Designing a nanobody against a DUF6514 family protein

The target is a DUF6514 family protein from Dysosmobacter, and the sequence used here may be a single domain of it. The site is a leucine-rich surface built from strands, loops and a helix near the C-terminus. Structures and outcomes alike come from computation, so everything said about binding is predicted rather than measured.

Target sequence: MEKSLAGIAWCKGNPVHYYLLTEELENELKLYGVSVSYLGETAQTRGLTLSYQGAMRLLDLLRRGTVTPVTACDVVMDWLLDQD

Starting nanobody sequence: QVQLQESGGGLVQPGGSLRLSCAASGSISSRYVVGWYRQAPGKQREPVAISDGGGVTRYAEPVKGRFTISRDNAQNKVYLQMNSLKPEDTAVYYCWLLDIRRSESSWGQGTQVTVSS

The predicted pose of the binder on its target:
Amino acid sequence: MEKSLAGIAWCKGNPVHYYLLTEELENELKLYGVSVSYLGETAQTRGLTLSYQGAMRLLDLLRRGTVTPVTACDVVMDWLLDQD
Amino acid sequence: QVQLQESGGGLVQPGGSLRLSCAASGSISSRYVVGWYRQAPGKQREPVAISDGGGVTRYAEPVKGRFTISRDNAQNKVYLQMNSLKPEDTAVYYCWLLDIRRSESSWGQGTQVTVSS
Repeated sequence: MEKSLAGIAWCKGNPVHYYLLTEELENELKLYGVSVSYLGETAQTRGLTLSYQGAMRLLDLLRRGTVTPVTACDVVMDWLLDQD
Repeated sequence: QVQLQESGGGLVQPGGSLRLSCAASGSISSRYVVGWYRQAPGKQREPVAISDGGGVTRYAEPVKGRFTISRDNAQNKVYLQMNSLKPEDTAVYYCWLLDIRRSESSWGQGTQVTVSS
């Protein structure tokens, strides 16, 4: 599973890092996820979407909202529910 | 743990069609990635078609244009429409589900598809 930096926001003077997670399946299929790191804490959700662009839009939403690890899972799950 | 049960497999001539169904024991929604894998004798289980919670689908190269995955969240079902079947499509087909929140996969028991004259 590969992890690449997709954005940075600043919370209380410290950086929050937003990463794209890429999981390769057999037959060159890929699943994308997200990871949020702040002050040594990390929250991640793998296997969210087949869409690179969808994952990048989610990462931008997380960055613009300065989402930290404590609330990241809830924000991601809310994002998923909006697709229902 | 969501339980999955496949149906619709069978024997079909080359060029024929089959529609596989997968019944889920619980609600399937955008919180789940769903798909179909297959395993031919002596080979590793491989992904064939995947559908994410946003409705994006992806297919393995050998089946593009011939297979279509769909899901019916109201009935908790996943489908695989298989057209223009070839002998190399012969395999046990498995329904697969990834619970995104728990990072846990669930598998059906499989349904045999045999493409032969």

Numbering is sequential along each chain, with no antibody scheme. In the starting model, the binder's CDR1 meets the end of the helix at target Leu80, Leu81 and Asp84, while CDR2 holds target loop residues Thr49 and Leu50. CDR3 spans target Arg46 to Leu48 and the helix, and the framework rests against target Glu26, Asn27 and Leu29. Each mutant is made from, and compared with, the baseline, meaning the best design so far. All substitutions are in the binder.

How does a mutant with V56T in CDR2 and S103Q in CDR3 compare with the start?

Result: It ranks higher and becomes the baseline. Binder Thr56 lies against target Leu50, as valine does. Where Ser103 only contacts target Arg46, the longer glutamine also reaches target Thr45 and hydrogen-bonds to the Arg46 backbone. That bond is a plausible source of the gain, though the two substitutions are not separated here.

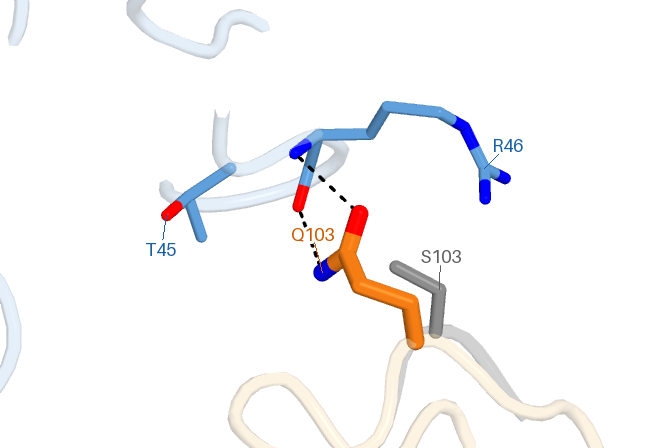
S103Q beside target Thr45 and Arg46, with the old side chain gray, the new one orange and target residues blue. Throughout, dashed lines are the polar contacts of just the one model drawn; a bond that most other predictions lack is treated as absent in the text.

What happens when G54Y puts an aromatic ring into CDR2?

Result: The mutant scores far below the baseline. Binder Gly54 only grazes target Gln83, whereas tyrosine lies against target Trp79, Leu80 and Gln83. The added contacts do not explain the drop. The loop may need a backbone shape that glycine adopts more easily.

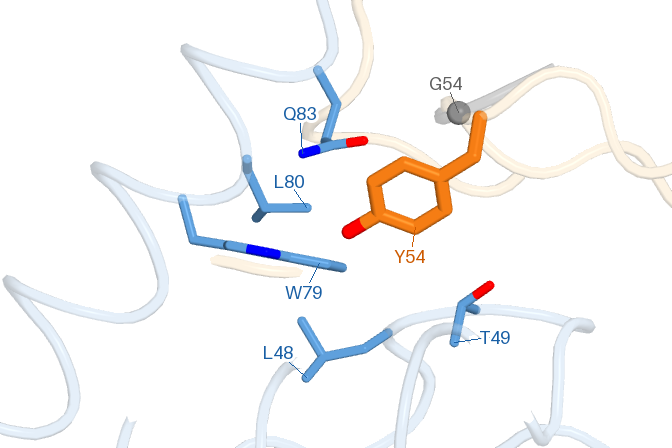
G54Y with target Trp79, Leu80 and Gln83.

How does S51L, a larger and nonpolar side chain in CDR2, fare?

Result: It ranks lower. Serine and leucine both make only marginal contact with target Leu50, so the interface offers no clear cause. The extra bulk may disturb the binder's own packing.

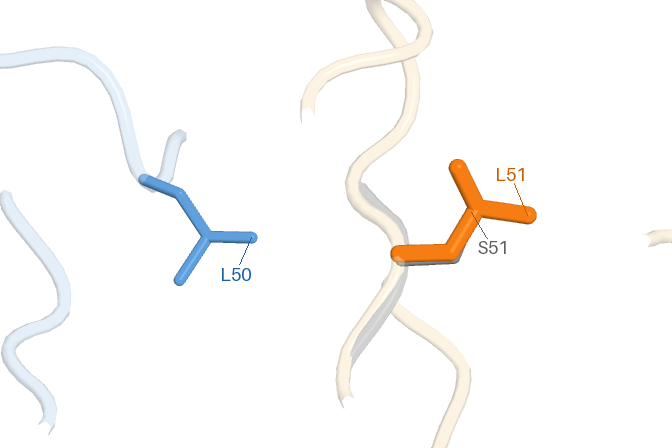
S51L near target Leu50.

What about two lysines in CDR2, S51K and R58K?

Result: This pair scores below the baseline. Binder position 51 still just brushes target Leu50, and Lys58 keeps arginine's charge and its contact with that leucine. The contacts reveal neither the cause nor which substitution is responsible.

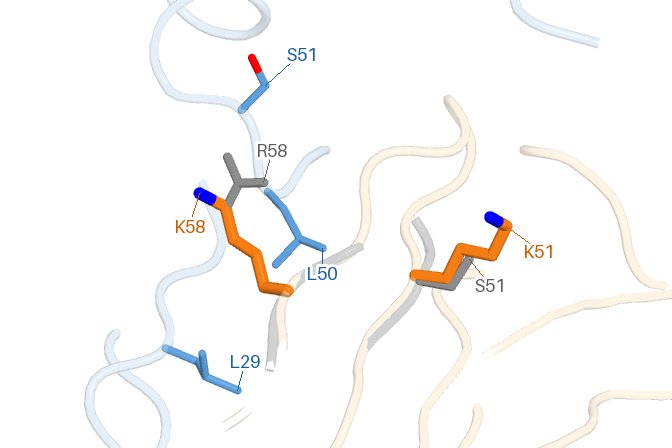
R58K and S51K with target Leu29, Leu50 and Ser51.

Where does a mutant combining S51D and G54S in CDR2 rank?

Result: It ranks far lower. In the baseline, binder Ser51 and Gly54 only skim target Leu50 and Gln83, respectively. The mutant cannot be placed reliably on the target, so its contacts are unknown. A poorly accommodated charge, the loss of glycine, or both could unsettle the loop.

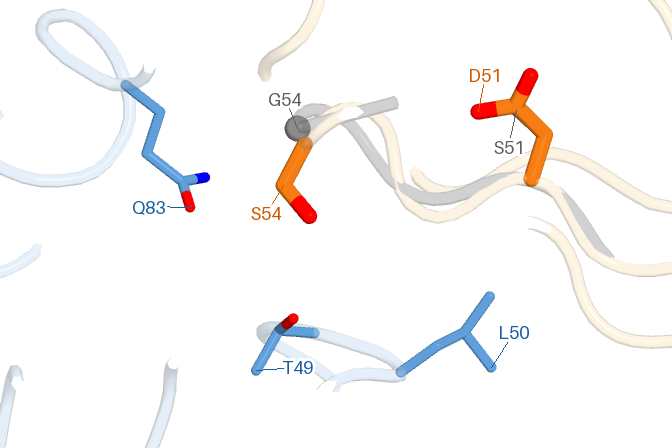
G54S and S51D, laid onto the earlier design's pose, with target Thr49, Leu50 and Gln83.

What does R31I do by trading a charge in CDR1 for a branched hydrocarbon?

Result: The mutant scores above the baseline, and R31I is carried forward. Binder Arg31 lies against target Met77 and Leu81 in the preceding baseline, while isoleucine settles against Leu80 and Leu81. This face of the helix is nonpolar, so a compact hydrophobic side chain probably suits it better than a flexible, charged one.

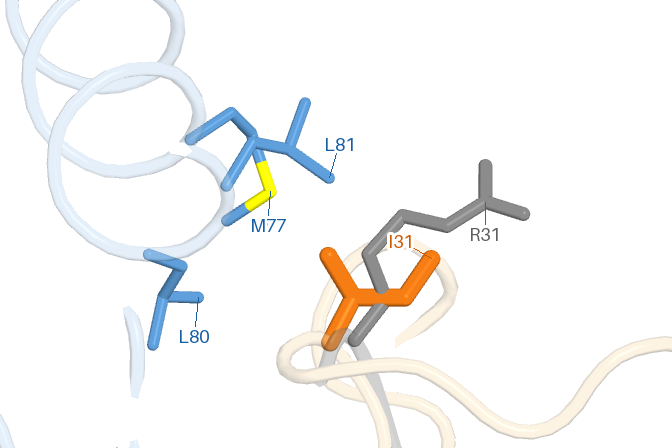
R31I with target Met77, Leu80 and Leu81.

How does CDR2 respond to a proline, S51P?

Result: The design ranks far lower. Binder Ser51 hardly meets target Leu50, yet with proline there is no dependable model of the complex. Proline restricts the backbone and removes its amide hydrogen, which may distort the stretch carrying binder Ile50 and Asp52.

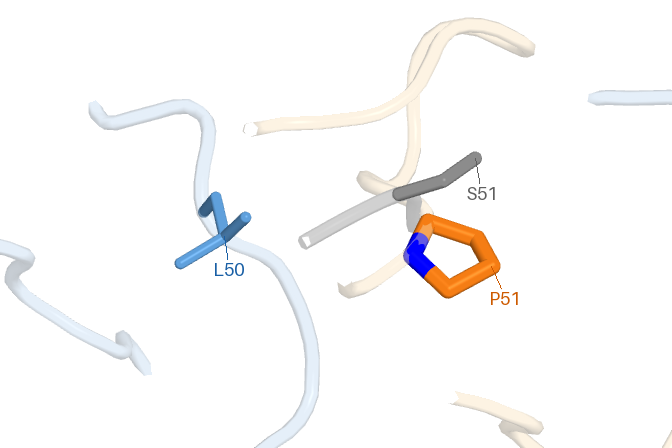
S51P near target Leu50.

What follows from S29R in CDR1 together with L98N in CDR3?

Result: The mutant ranks about level, and the baseline stays. Binder Ser29 grazes target Asp84, and arginine adds only a glancing touch on Leu81. Binder Leu98 rests on target Gly47, while asparagine merely skims Arg46 and Gly47. Leucine's contact seems to contribute little, unless the two substitutions offset each other.

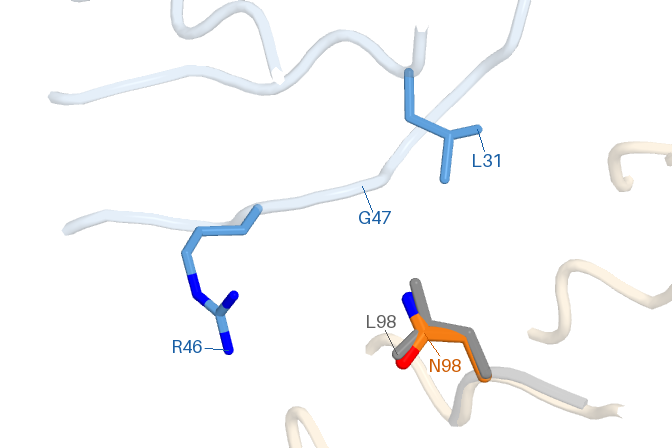
L98N with target Leu31, Arg46 and Gly47.

How does G53R, a long cationic side chain in CDR2, compare?

Result: It scores far below the baseline. Binder Gly53 scarcely reaches target Gln83, whereas arginine contacts target Leu80 and forms a salt bridge with Asp84. Meanwhile, binder Ser30 loses its hydrogen bonds to those same residues. The new salt bridge appears to displace a more valuable arrangement.

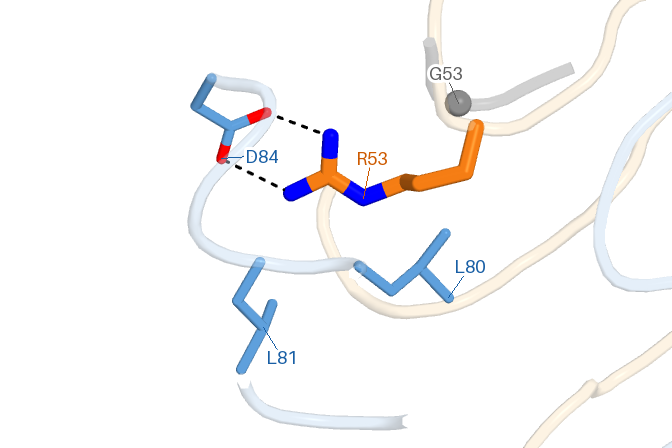
G53R with target Leu80, Leu81 and Asp84.

What is the effect of shortening a CDR3 side chain with I100V?

Result: The ranking is essentially unchanged, and isoleucine stays. Both side chains sit against target Leu48 and Leu80. Valine is also branched and nonpolar, and is apparently large enough to span this patch between loop and helix.

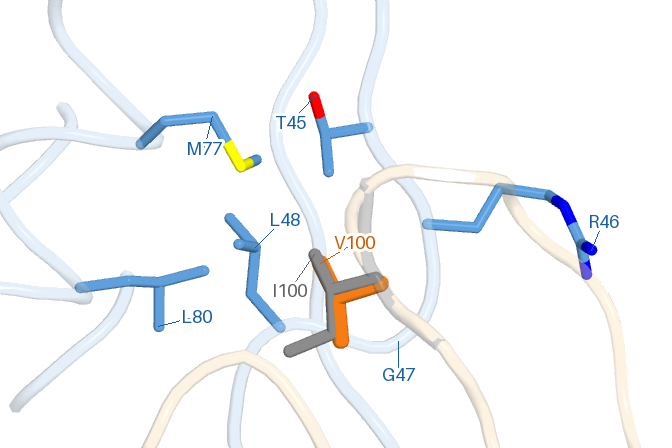
I100V with target Leu48, Met77 and Leu80.

What happens when D52G removes a side chain from CDR2?

Result: This mutant ranks far lower. Binder Asp52 fits against target Thr49 and Leu50, hydrogen-bonding to the threonine and to the leucine's backbone. With glycine, the binder's placement becomes uncertain. The carboxylate probably anchors CDR2 to the target loop, and added flexibility may compound its loss.

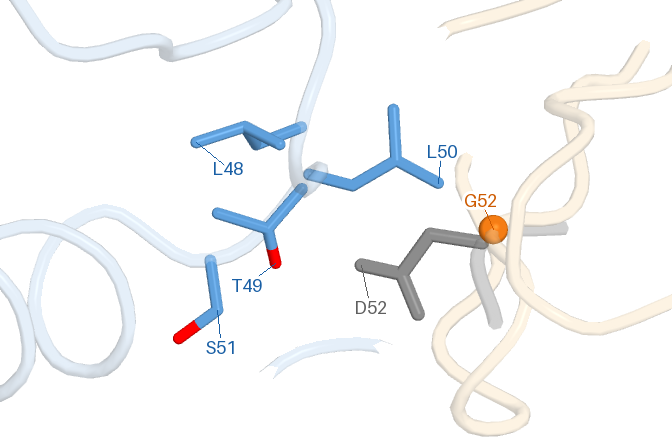
D52G with target Leu48, Thr49, Leu50 and Ser51.

How does S51A, which removes a hydroxyl from CDR2, fare?

Result: It scores on a par with the baseline and is not adopted. Alanine, like serine, has little contact with target Leu50. Set beside the other mutants at binder position 51, this suggests that small size and an undistorted backbone matter more than the hydroxyl.

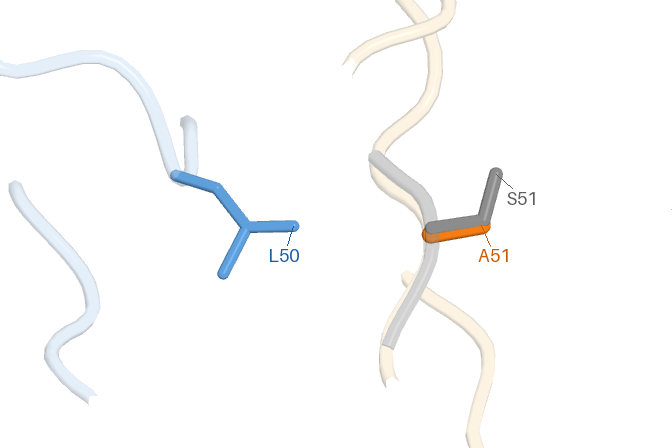
S51A near target Leu50.

What about exchanging one polar CDR2 residue for another with T56N?

Result: The two designs rank about equally, so binder Thr56 remains. Asparagine keeps the contact with target Leu50 that threonine and valine both make, suggesting some freedom among modestly sized side chains.

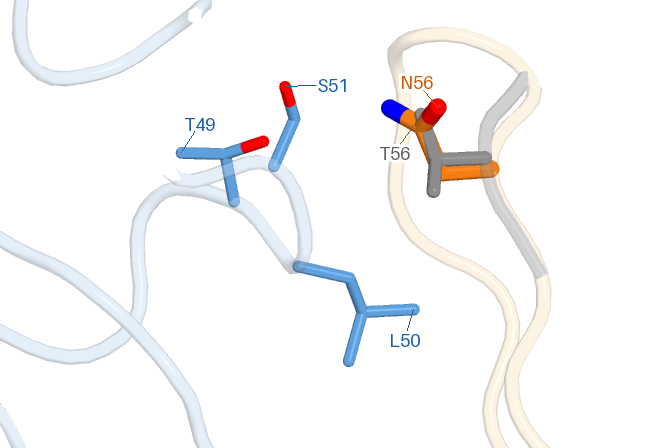
T56N with target Thr49, Leu50 and Ser51.

Where do two aromatic substitutions, S30W in CDR1 and L98F in CDR3, leave the design?

Result: It scores about the same, and the baseline is kept. Binder Trp30 trades serine's hydrogen bonds to target Leu80 and Asp84 for packing against Leu80 and Leu81, and binder Ile31 loses contact with both leucines. Binder Phe98 keeps leucine's contact with target Gly47 and adds Arg46. Both changes could be neutral, or a gain could cancel a loss.

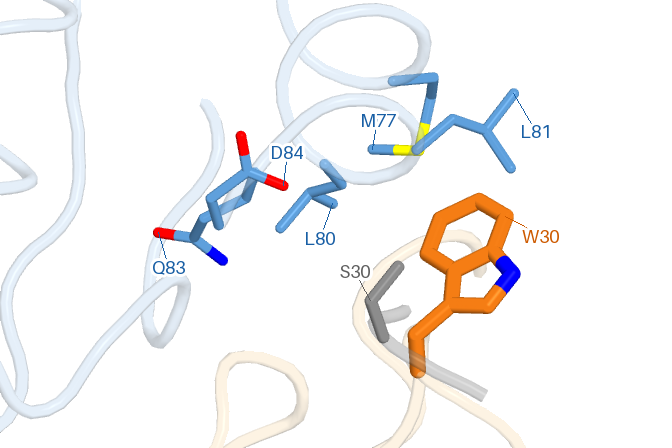
S30W with target Leu80, Leu81 and Asp84.

What does S30M, a flexible nonpolar side chain in CDR1, do alone?

Result: The mutant ranks lower. Methionine lies against target Gln83, but the hydrogen bonds to target Asp84 and the Leu80 backbone are gone. Binder Ile31 again loses target Leu80 and Leu81. A small hydroxyl-bearing residue seems both to secure the end of the helix and to let its neighbor pack.

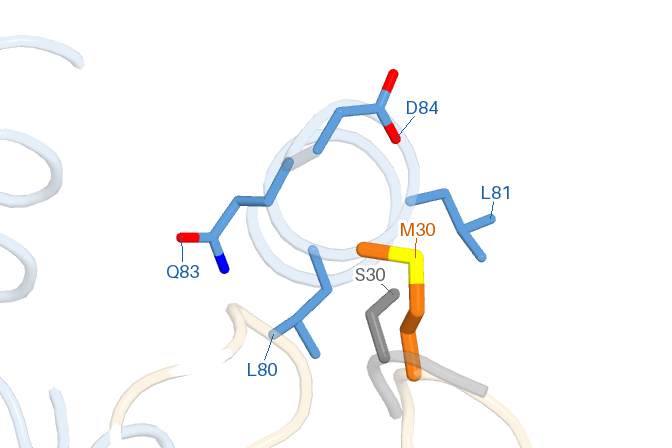
S30M with target Leu80, Leu81, Gln83 and Asp84.

How does L98P, near the base of CDR3, compare with the baseline?

Result: It scores far below. Binder Leu98 rests on target Gly47, while the proline mutant yields no trustworthy arrangement of the two chains. Because the mutant containing Asn98 holds level with little contact here, backbone distortion is a likelier cause than lost packing.

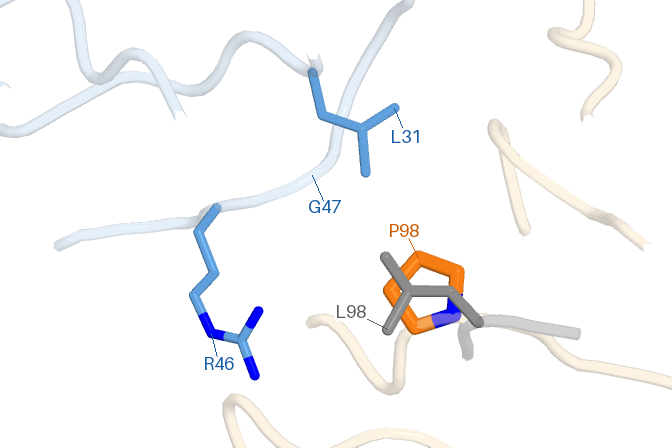
L98P with target Leu31, Arg46 and Gly47.

What happens when Q103I replaces an amide in CDR3 with a hydrocarbon?

Result: The design ranks far lower. Binder Gln103 contacts target Thr45 and Arg46 and hydrogen-bonds to the Arg46 backbone, whereas the mutant's position on the target is unresolved. Isoleucine's side chain cannot make that bond. Serine also lacks it in the starting design, so branching or hydrophobicity may add to the cost.

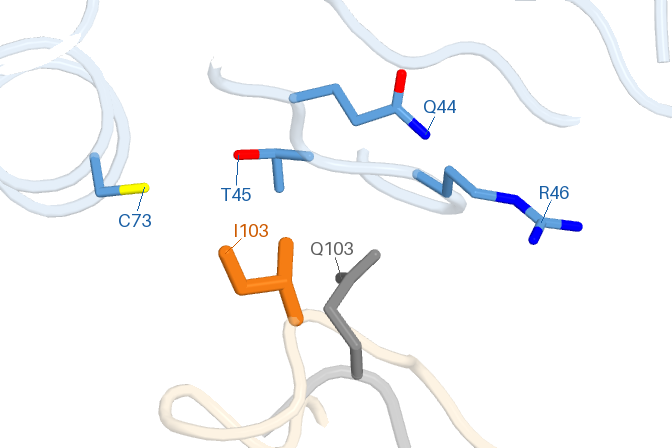
Q103I with target Gln44, Thr45, Arg46 and Cys73.

How does L98F fare on its own?

Result: It ranks higher and joins the baseline. Leucine contacts target Gly47, while phenylalanine covers both Arg46 and Gly47. A flat ring plausibly suits the exposed backbone at a glycine. This also suggests that S30W cancels the benefit of L98F in the earlier pair.

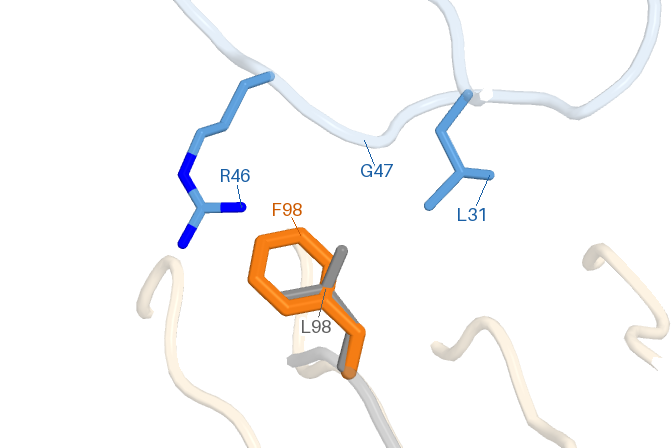
L98F with target Leu31, Arg46 and Gly47.

What comes of pairing G53A with R58M in CDR2?

Result: The mutant scores below the baseline. Binder Met58 keeps arginine's contact with target Leu50, while Ala53 gives up glycine's slight touch on target Gln83 and finds no lasting partner. Binder Ser30 loses its hydrogen bonds to target Leu80 and Asp84, just as with G53R. That echo points to position 53, although R58M may contribute.

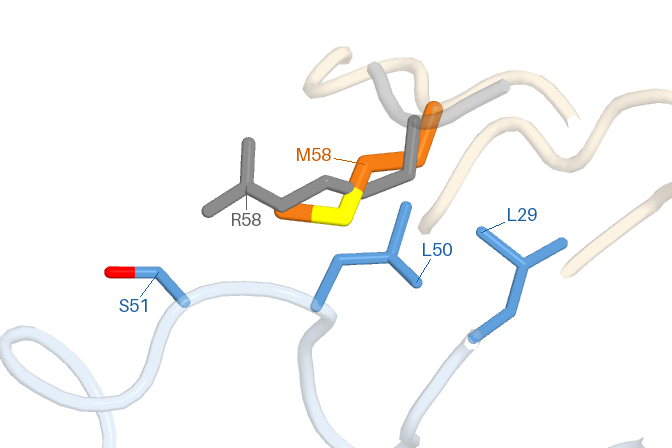
R58M with target Leu29, Leu50 and Ser51.

The best design overall carries R31I, V56T, L98F and S103Q. It ranks far higher than the start, and its interface is predicted with confidence.

Final nanobody sequence: QVQLQESGGGLVQPGGSLRLSCAASGSISSIYVVGWYRQAPGKQREPVAISDGGGTTRYAEPVKGRFTISRDNAQNKVYLQMNSLKPEDTAVYYCWLFDIRRQESSWGQGTQVTVSS

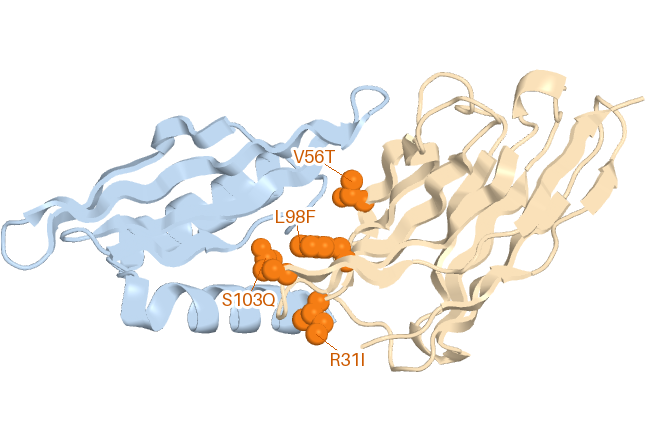
The whole final complex, with the target pale blue, the binder pale orange and side chains that differ from the start as orange spheres.

Against this target, the predictions favor well-placed hydrogen bonds with nonpolar packing between them. The polar anchors are binder Ser30, whose small size fits beside target Asp84 and the Leu80 backbone, binder Asp52 at target Thr49 and Leu50, and binder Gln103, which reaches the target's Arg46 backbone.

For packing, they favor a branched hydrophobic residue at binder position 31 against target Leu80 and Leu81, phenylalanine at 98 over target Arg46 and Gly47, and isoleucine or valine at 100 against target Leu48 and Leu80. Binder Ile50, Thr56 and Arg58 surround target Leu50, with asparagine also tolerated at 56. Binder Arg101 meets target Met77, and framework Glu46, Pro47 and Ala60 meet target Asn27, though these positions and Ile50 are untested.

The predictions also favor keeping binder position 51 small and positions 53 and 54 as glycine, despite their scant contact. They disfavor proline at 51 or 98, the removal of a polar anchor, and new contacts gained at the expense of the Ser30 hydrogen bonds.